The target was an HTH hxlR-type domain-containing protein from the Asgard group.

Target sequence: MMELDVTFFVRPAVWVVLKELSWGDRFEHDLSGKVEKEIDSTSMPFGEVADKLVGSEICYRFKGGEGNPYLTLTEKGWTITEKLLAIEDILKDWT

Starting binder: ERRRRREEMRRFIEDVRQIIREILEISERSGKSPAYRRESIRKIIYDFADILEILLEEEGEDREEAREFFREIVEEVDEALA

The predicted pose of the binder on its target:
Amino acid sequence: MMELDVTFFVRPAVWVVLKELSWGDRFEHDLSGKVEKEIDSTSMPFGEVADKLVGSEICYRFKGGEGNPYLTLTEKGWTITEKLLAIEDILKDWT
Amino acid sequence: ERRRRREEMRRFIEDVRQIIREILEISERSGKSPAYRRESIRKIIYDFADILEILLEEEGEDREEAREFFREIVEEVDEALA
């Protein structure tokens, strides 16, 4: 069971990861690189972000080629991601 | 167990309340009408409520209690933008 923590879901790194996964499955190293590019400073290491998404059943973690882990969104993960993206769209309209 | 889950639910909702207050402040600088800001912020609140419901996977009294708290947040926004 995941501990409820809304502050996790407003972290920029989480939004970057979930937004990327909305376009398709990604290797964790690609997601980590994307976060590093787009986020200057993070308060949470990428490994912890990925572990929390898997532990909460928002993502599944699979082994890909060469044993490299990749993430895919679950049904639960898709629903949550859609809600977060809707919120982002509203906030972008204000700026 | 059940007490711990209720405390976690209440913390989630209180964190949402604080986030919404920040969003309300940001919206004041947006140049948008009060009516537009009210409707937009309501949608954000309902999206957070949906997320909590998904995370809780709860039914009955806890679900209804959470909905009541989100209603209170909506009322707070409505008053601020009256």

All structures and binding effects described here were predicted computationally, and none was measured.

## Design 1: S27I+S40N

S27I+S40N was predicted to destabilize the complex. Both binder serines, S27 in helix 1 and S40 in helix 2, had rested against target W94. I27 kept that contact, but N40 shifted to target I90. Binder S30 and K32 also lost W94, while Y36 picked it up. Larger side chains may have crowded the tryptophan, though the two effects could not be separated. The starting binder remained the parent sequence.

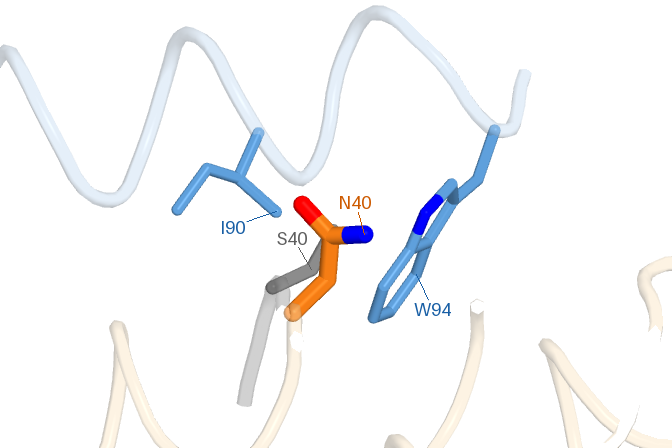
S40N beside target I90 and W94, with the old side chain in gray, the new one in orange and target residues in blue. Dashes in these pictures mark polar contacts in a single prediction; the text goes by what most predictions agree on, which may be fewer bonds.

## Design 2: I26N

I26N scored about level with the parent sequence and was not kept. In helix 1, I26 had only grazed target W94, and the asparagine made no consistent contact. Such a marginal position probably had little hydrophobic burial to lose.

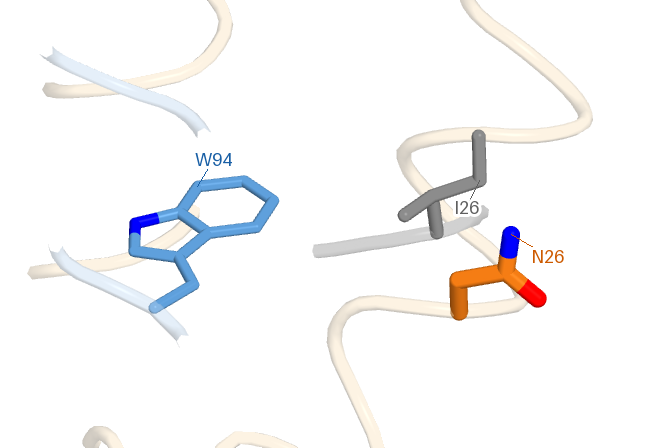
I26N shown with target W94.

## Design 3: F12I

The predicted effect of F12I was neutral, so the parent sequence stood. The helix 1 phenylalanine had lain against target L4 and V6, whereas isoleucine met D5 and V6. Binder D15 and I19 lost target V6, while binder I51 gained target F9 and I80, so the changes may have offset one another.

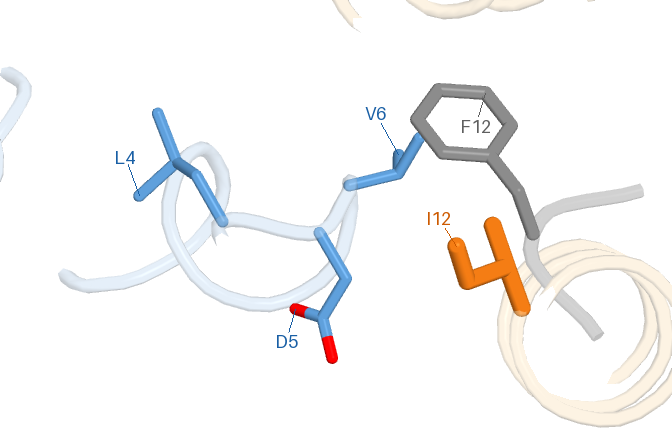
F12I with target L4, D5 and V6.

## Design 4: Y36I

Y36I was expected neither to help nor to hurt, and it was set aside. The tyrosine in helix 2 had formed a hydrogen bond to target D93, and isoleucine had no lasting contact. That bond apparently contributed little, as is common where water competes for polar groups.

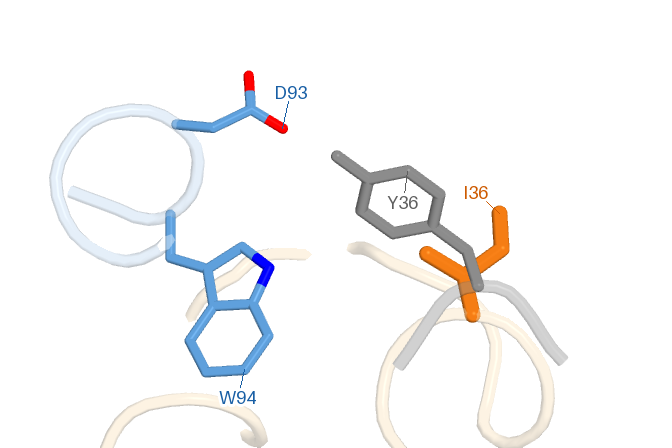
Y36I near target D93 and W94.

## Design 5: I26V+I44A

I26V+I44A gave a large predicted loss and was discarded. In helix 2, I44 had nestled against target I87 and I90, which alanine could scarcely reach. V26 in helix 1 did make contact with target W94. Since position 26 had tolerated asparagine, the lost hydrophobic bulk at 44 was the likelier cause, although I44A was not tested alone.

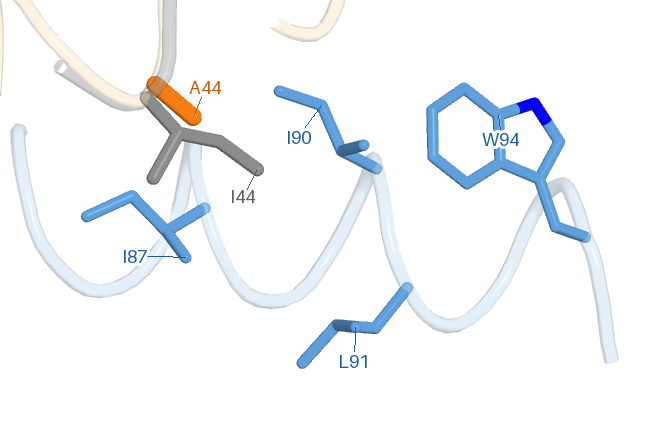
I44A with target I87, I90, L91 and W94.

## Design 6: K43I+I54R

K43I+I54R scored below the parent sequence, which was retained. Both sites lay in helix 2. I43 settled against target I90, which the lysine had only brushed. I54 had covered target K76, T79 and I80, but arginine kept only T79 and I80. A positive charge near K76 may have been unfavorable, though K43I could also have contributed.

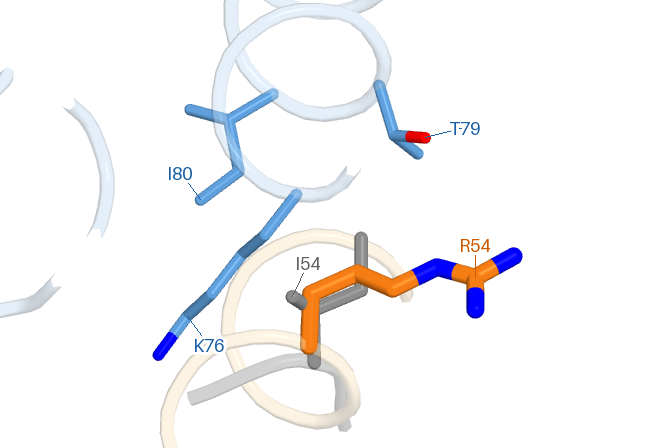
I54R alongside target K76, T79 and I80.

## Design 7: S27F

S27F was expected to hurt and was dropped. Phenylalanine touched target W94 just as serine had, while binder R37 gained W94 and binder L55 lost target M2. These contacts did not clearly explain the loss, but as in design 1, the space beside W94 may have suited a small residue better.

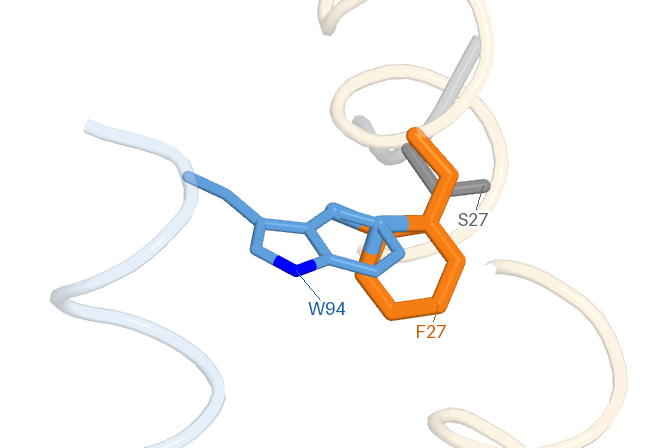
S27F next to target W94.

## Design 8: D15T+S27E

For D15T+S27E, the predicted effect was negative, and neither substitution was kept. D15 in helix 1 had touched target V6 and sat near the like charge of target D5. Threonine removed that pairing and contacted target V10, but binder V16 and I19 lost V6. E27 stayed against target W94, while binder K32 came away from it. Any electrostatic relief was perhaps outweighed by a longer, charged residue at 27.

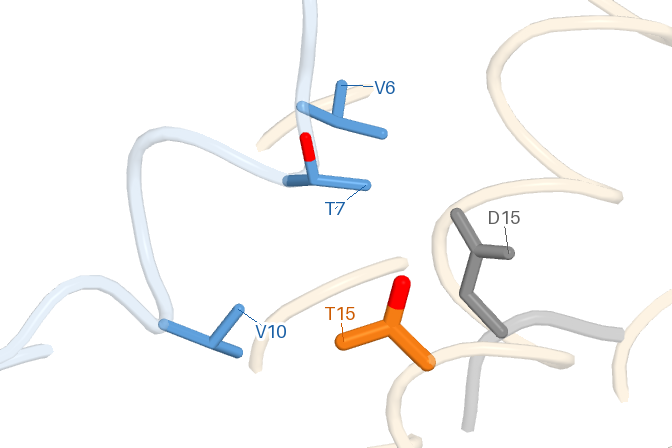
D15T with target V6, T7 and V10.

## Design 9: F12I+S27Y

F12I+S27Y scored far below the parent sequence and was rejected. I12 held target V6 but not L4, and Y27 took over the serine's contact with target W94, which binder K32 lost. F12I alone had been neutral, so suspicion fell on the bulky tyrosine, possibly made worse by the combination.

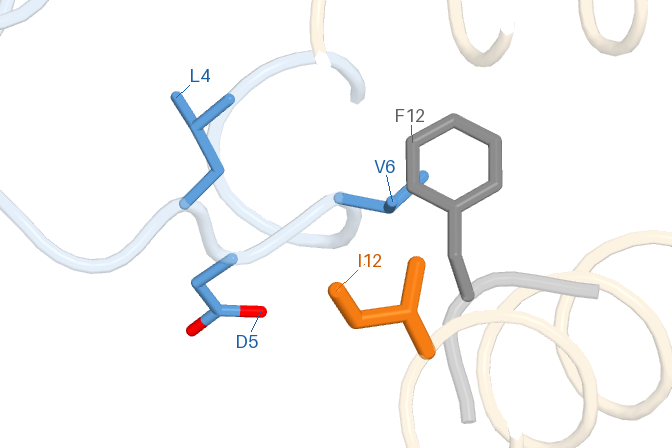
F12I shown against target L4, D5 and V6.

## Design 10: K32L+E57S

K32L+E57S brought a predicted loss, leaving the parent sequence in place. Both were loop substitutions. Leucine preserved the contact of K32 with target W94 but could not replace its salt bridge to target D93. E57 had only skimmed target K76, and serine had no regular partner. The missing salt bridge seemed the more plausible cause, though it was not isolated.

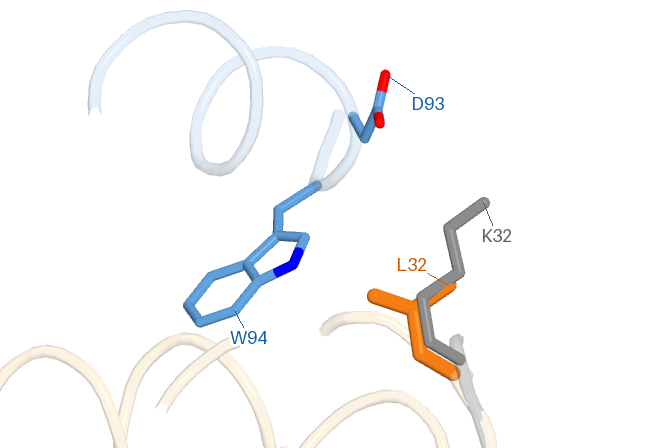
K32L beside target D93 and W94.

## Design 11: I23L+E57A

I23L+E57A made no appreciable predicted difference and was not carried forward. Leucine in helix 1 met target L91 and W94 as isoleucine had, consistent with their similar size and hydrophobicity. Alanine gave up the faint contact of E57 with target K76, apparently at little cost.

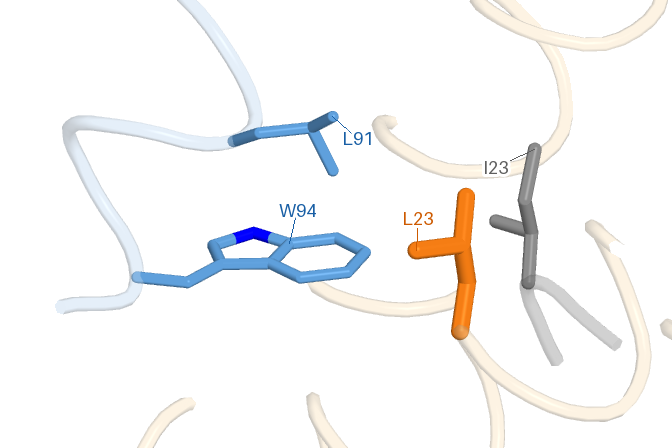
I23L with target L91 and W94.

## Design 12: D47E

D47E scored on a par with the parent sequence, so D47 stayed. The longer acid in helix 2 kept contact with target K83 and I87 and added a salt bridge to K83. Binder D50 already paired with that lysine, which may have limited the benefit, and binder D15 and V16 lost target V6.

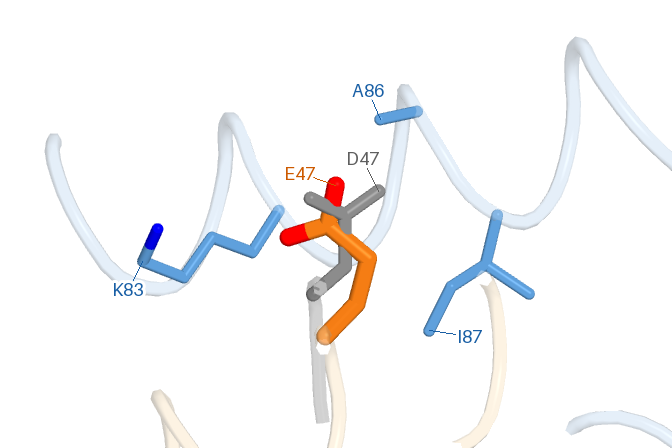
D47E near target K83, A86 and I87.

## Design 13: L52A

L52A was predicted to leave the complex about as stable as before and was not adopted. L52 in helix 2 had made only glancing contact with target L4, and alanine made none reliably. Binder V16 and I19 again lost target V6, which suggested some slack at this end of the interface.

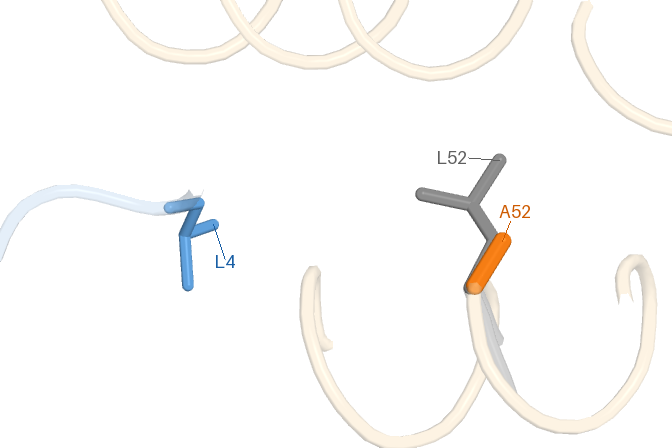
L52A shown with target L4.

## Design 14: K43E+F48E

K43E+F48E was predicted to destabilize the complex severely and was discarded. In helix 2, F48 had spanned target V6 and I87, while K43 hardly reached target I90. The variant could not be placed reliably on the target, so its contacts were unknown. Burying a carboxylate between hydrophobic residues would be costly, making F48E the main suspect, but the charge reversal at 43 could not be cleared.

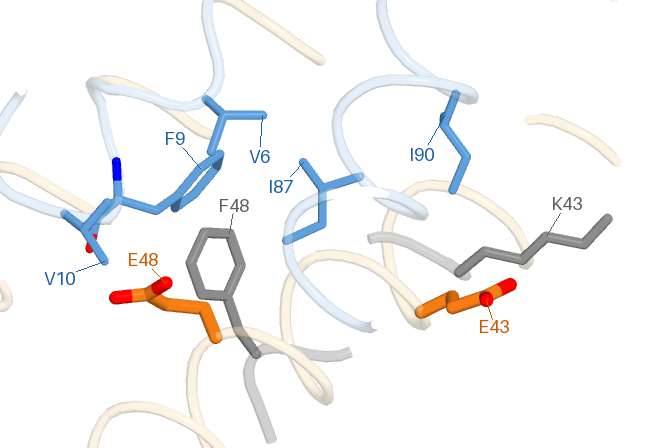
K43E+F48E with target V6, F9, V10, I87 and I90.

## Design 15: S40V+I41W

The predicted effect of S40V+I41W was strongly negative, and the parent sequence was unchanged. Both original helix 2 residues had lain against target W94. No trustworthy bound arrangement emerged for the variant. The extra bulk may have filled the space for W94 or disturbed the binder's own helix packing.

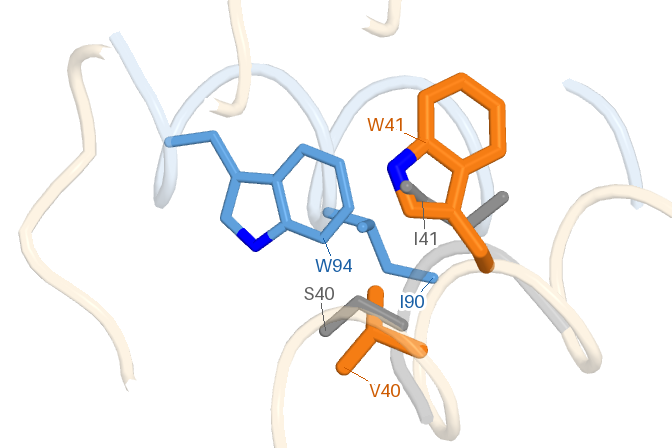
S40V+I41W near target I90 and W94.

## Design 16: F12M+Y36F

F12M+Y36F produced a predicted gain and became the parent sequence. Methionine lay against target D5 in place of the phenylalanine's L4 and V6, and binder D15 gained target T7. F36 lacked the hydroxyl that had bonded to target D93 and only brushed D93 and W94. The contacts offered no clear reason for the gain. Isoleucine had been neutral at each site, and neither new substitution could be credited alone.

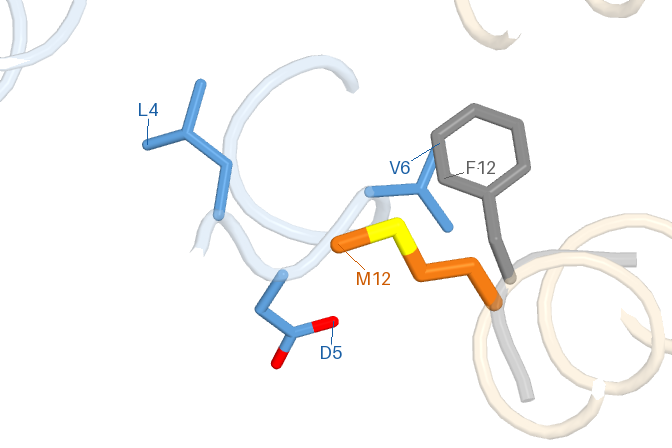
F12M with target L4, D5 and V6.

## Design 17: I23Y

I23Y was predicted to stabilize the complex and was carried forward with F12M+Y36F. In the parent sequence, I23 had touched only target W94, while tyrosine reached both L91 and W94. Binder I44 also gained W94 as K32 lost it, and binder L52 gained target V6. Isoleucine and leucine had reached L91 in earlier designs, so the benefit probably came from the broad aromatic ring filling this site more fully.

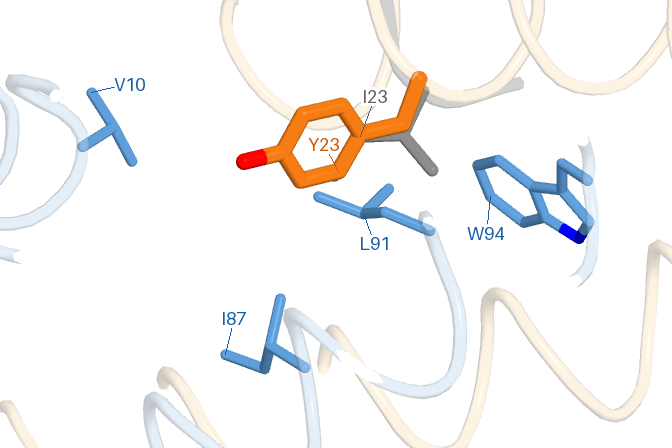
I23Y among target V10, I87, L91 and W94.

## Design 18: D47H

D47H scored about the same as the new parent sequence and was not retained. Histidine kept the aspartate's contacts with target K83 and I87 and added A86. Together with D47E, this suggested that position 47 needed neither a negative charge nor one exact shape.

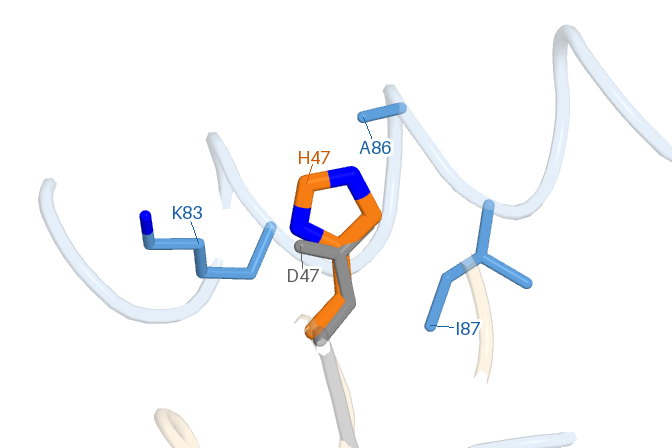
D47H beside target K83, A86 and I87.

## Design 19: Y23L+S30T

Y23L+S30T was expected to hurt and was dropped. In helix 1, leucine kept target W94 but lost L91, and threonine touched W94 as serine had. Binder I44 traded W94 for L91, and the salt bridge from binder K32 to target D93 disappeared. The result fitted a preference for the aromatic ring at 23, although S30T may have shared the blame.

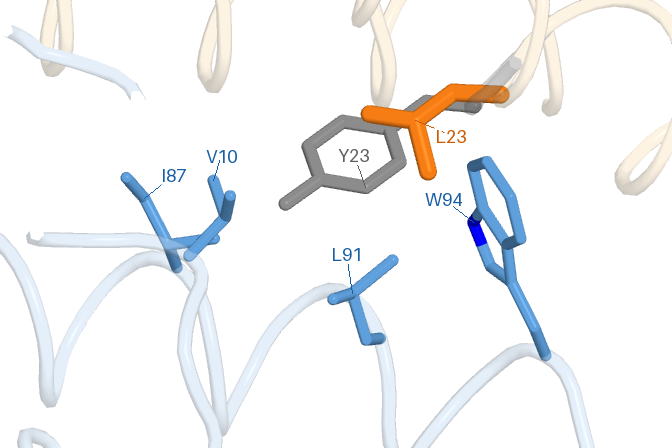
Y23L with target V10, I87, L91 and W94.

## What the predictions favored

The best binder was design 17, carrying F12M+I23Y+Y36F. It showed a large predicted gain over the start and a confidently modelled interface.

Final sequence: ERRRRREEMRRMIEDVRQIIREYLEISERSGKSPAFRRESIRKIIYDFADILEILLEEEGEDREEAREFFREIVEEVDEALA

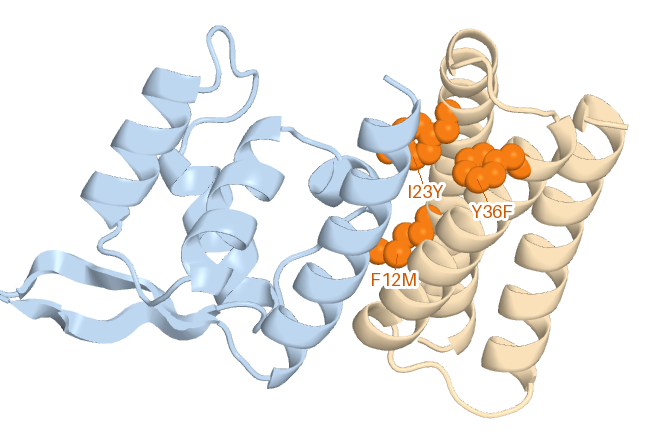
The whole final complex, with the target in pale blue, the binder in pale orange and side chains that differ from the start as orange spheres.

The predictions favored a hydrophobic face on binder helix 2. In the final model, binder I44 met target I87, I90 and W94, and binder F48 met target V6, V10 and I87. Binder I51, I54 and L55 extended that face toward target L84, I80 and F9. Designs with alanine at 44, glutamate at 48 or arginine at 54 all scored lower, though each carried a second substitution.

Around target W94, the preferred binder residues were tyrosine at 23, small serines at 27 and 40, and isoleucine at 41. Salt bridges from binder K32 to target D93 and from binder D50 to target K83 flanked the hydrophobic contacts, although D50 was never varied. Binder M12, which lay against target V6 in the final model, was favored together with F36, while positions 26, 47, 52 and 57 tolerated some change. By these predictions, the changes to avoid were enlarging position 27, adding bulk at 40 and 41 together, removing the charge at 32, and shrinking or charging the central hydrophobic residues of helix 2.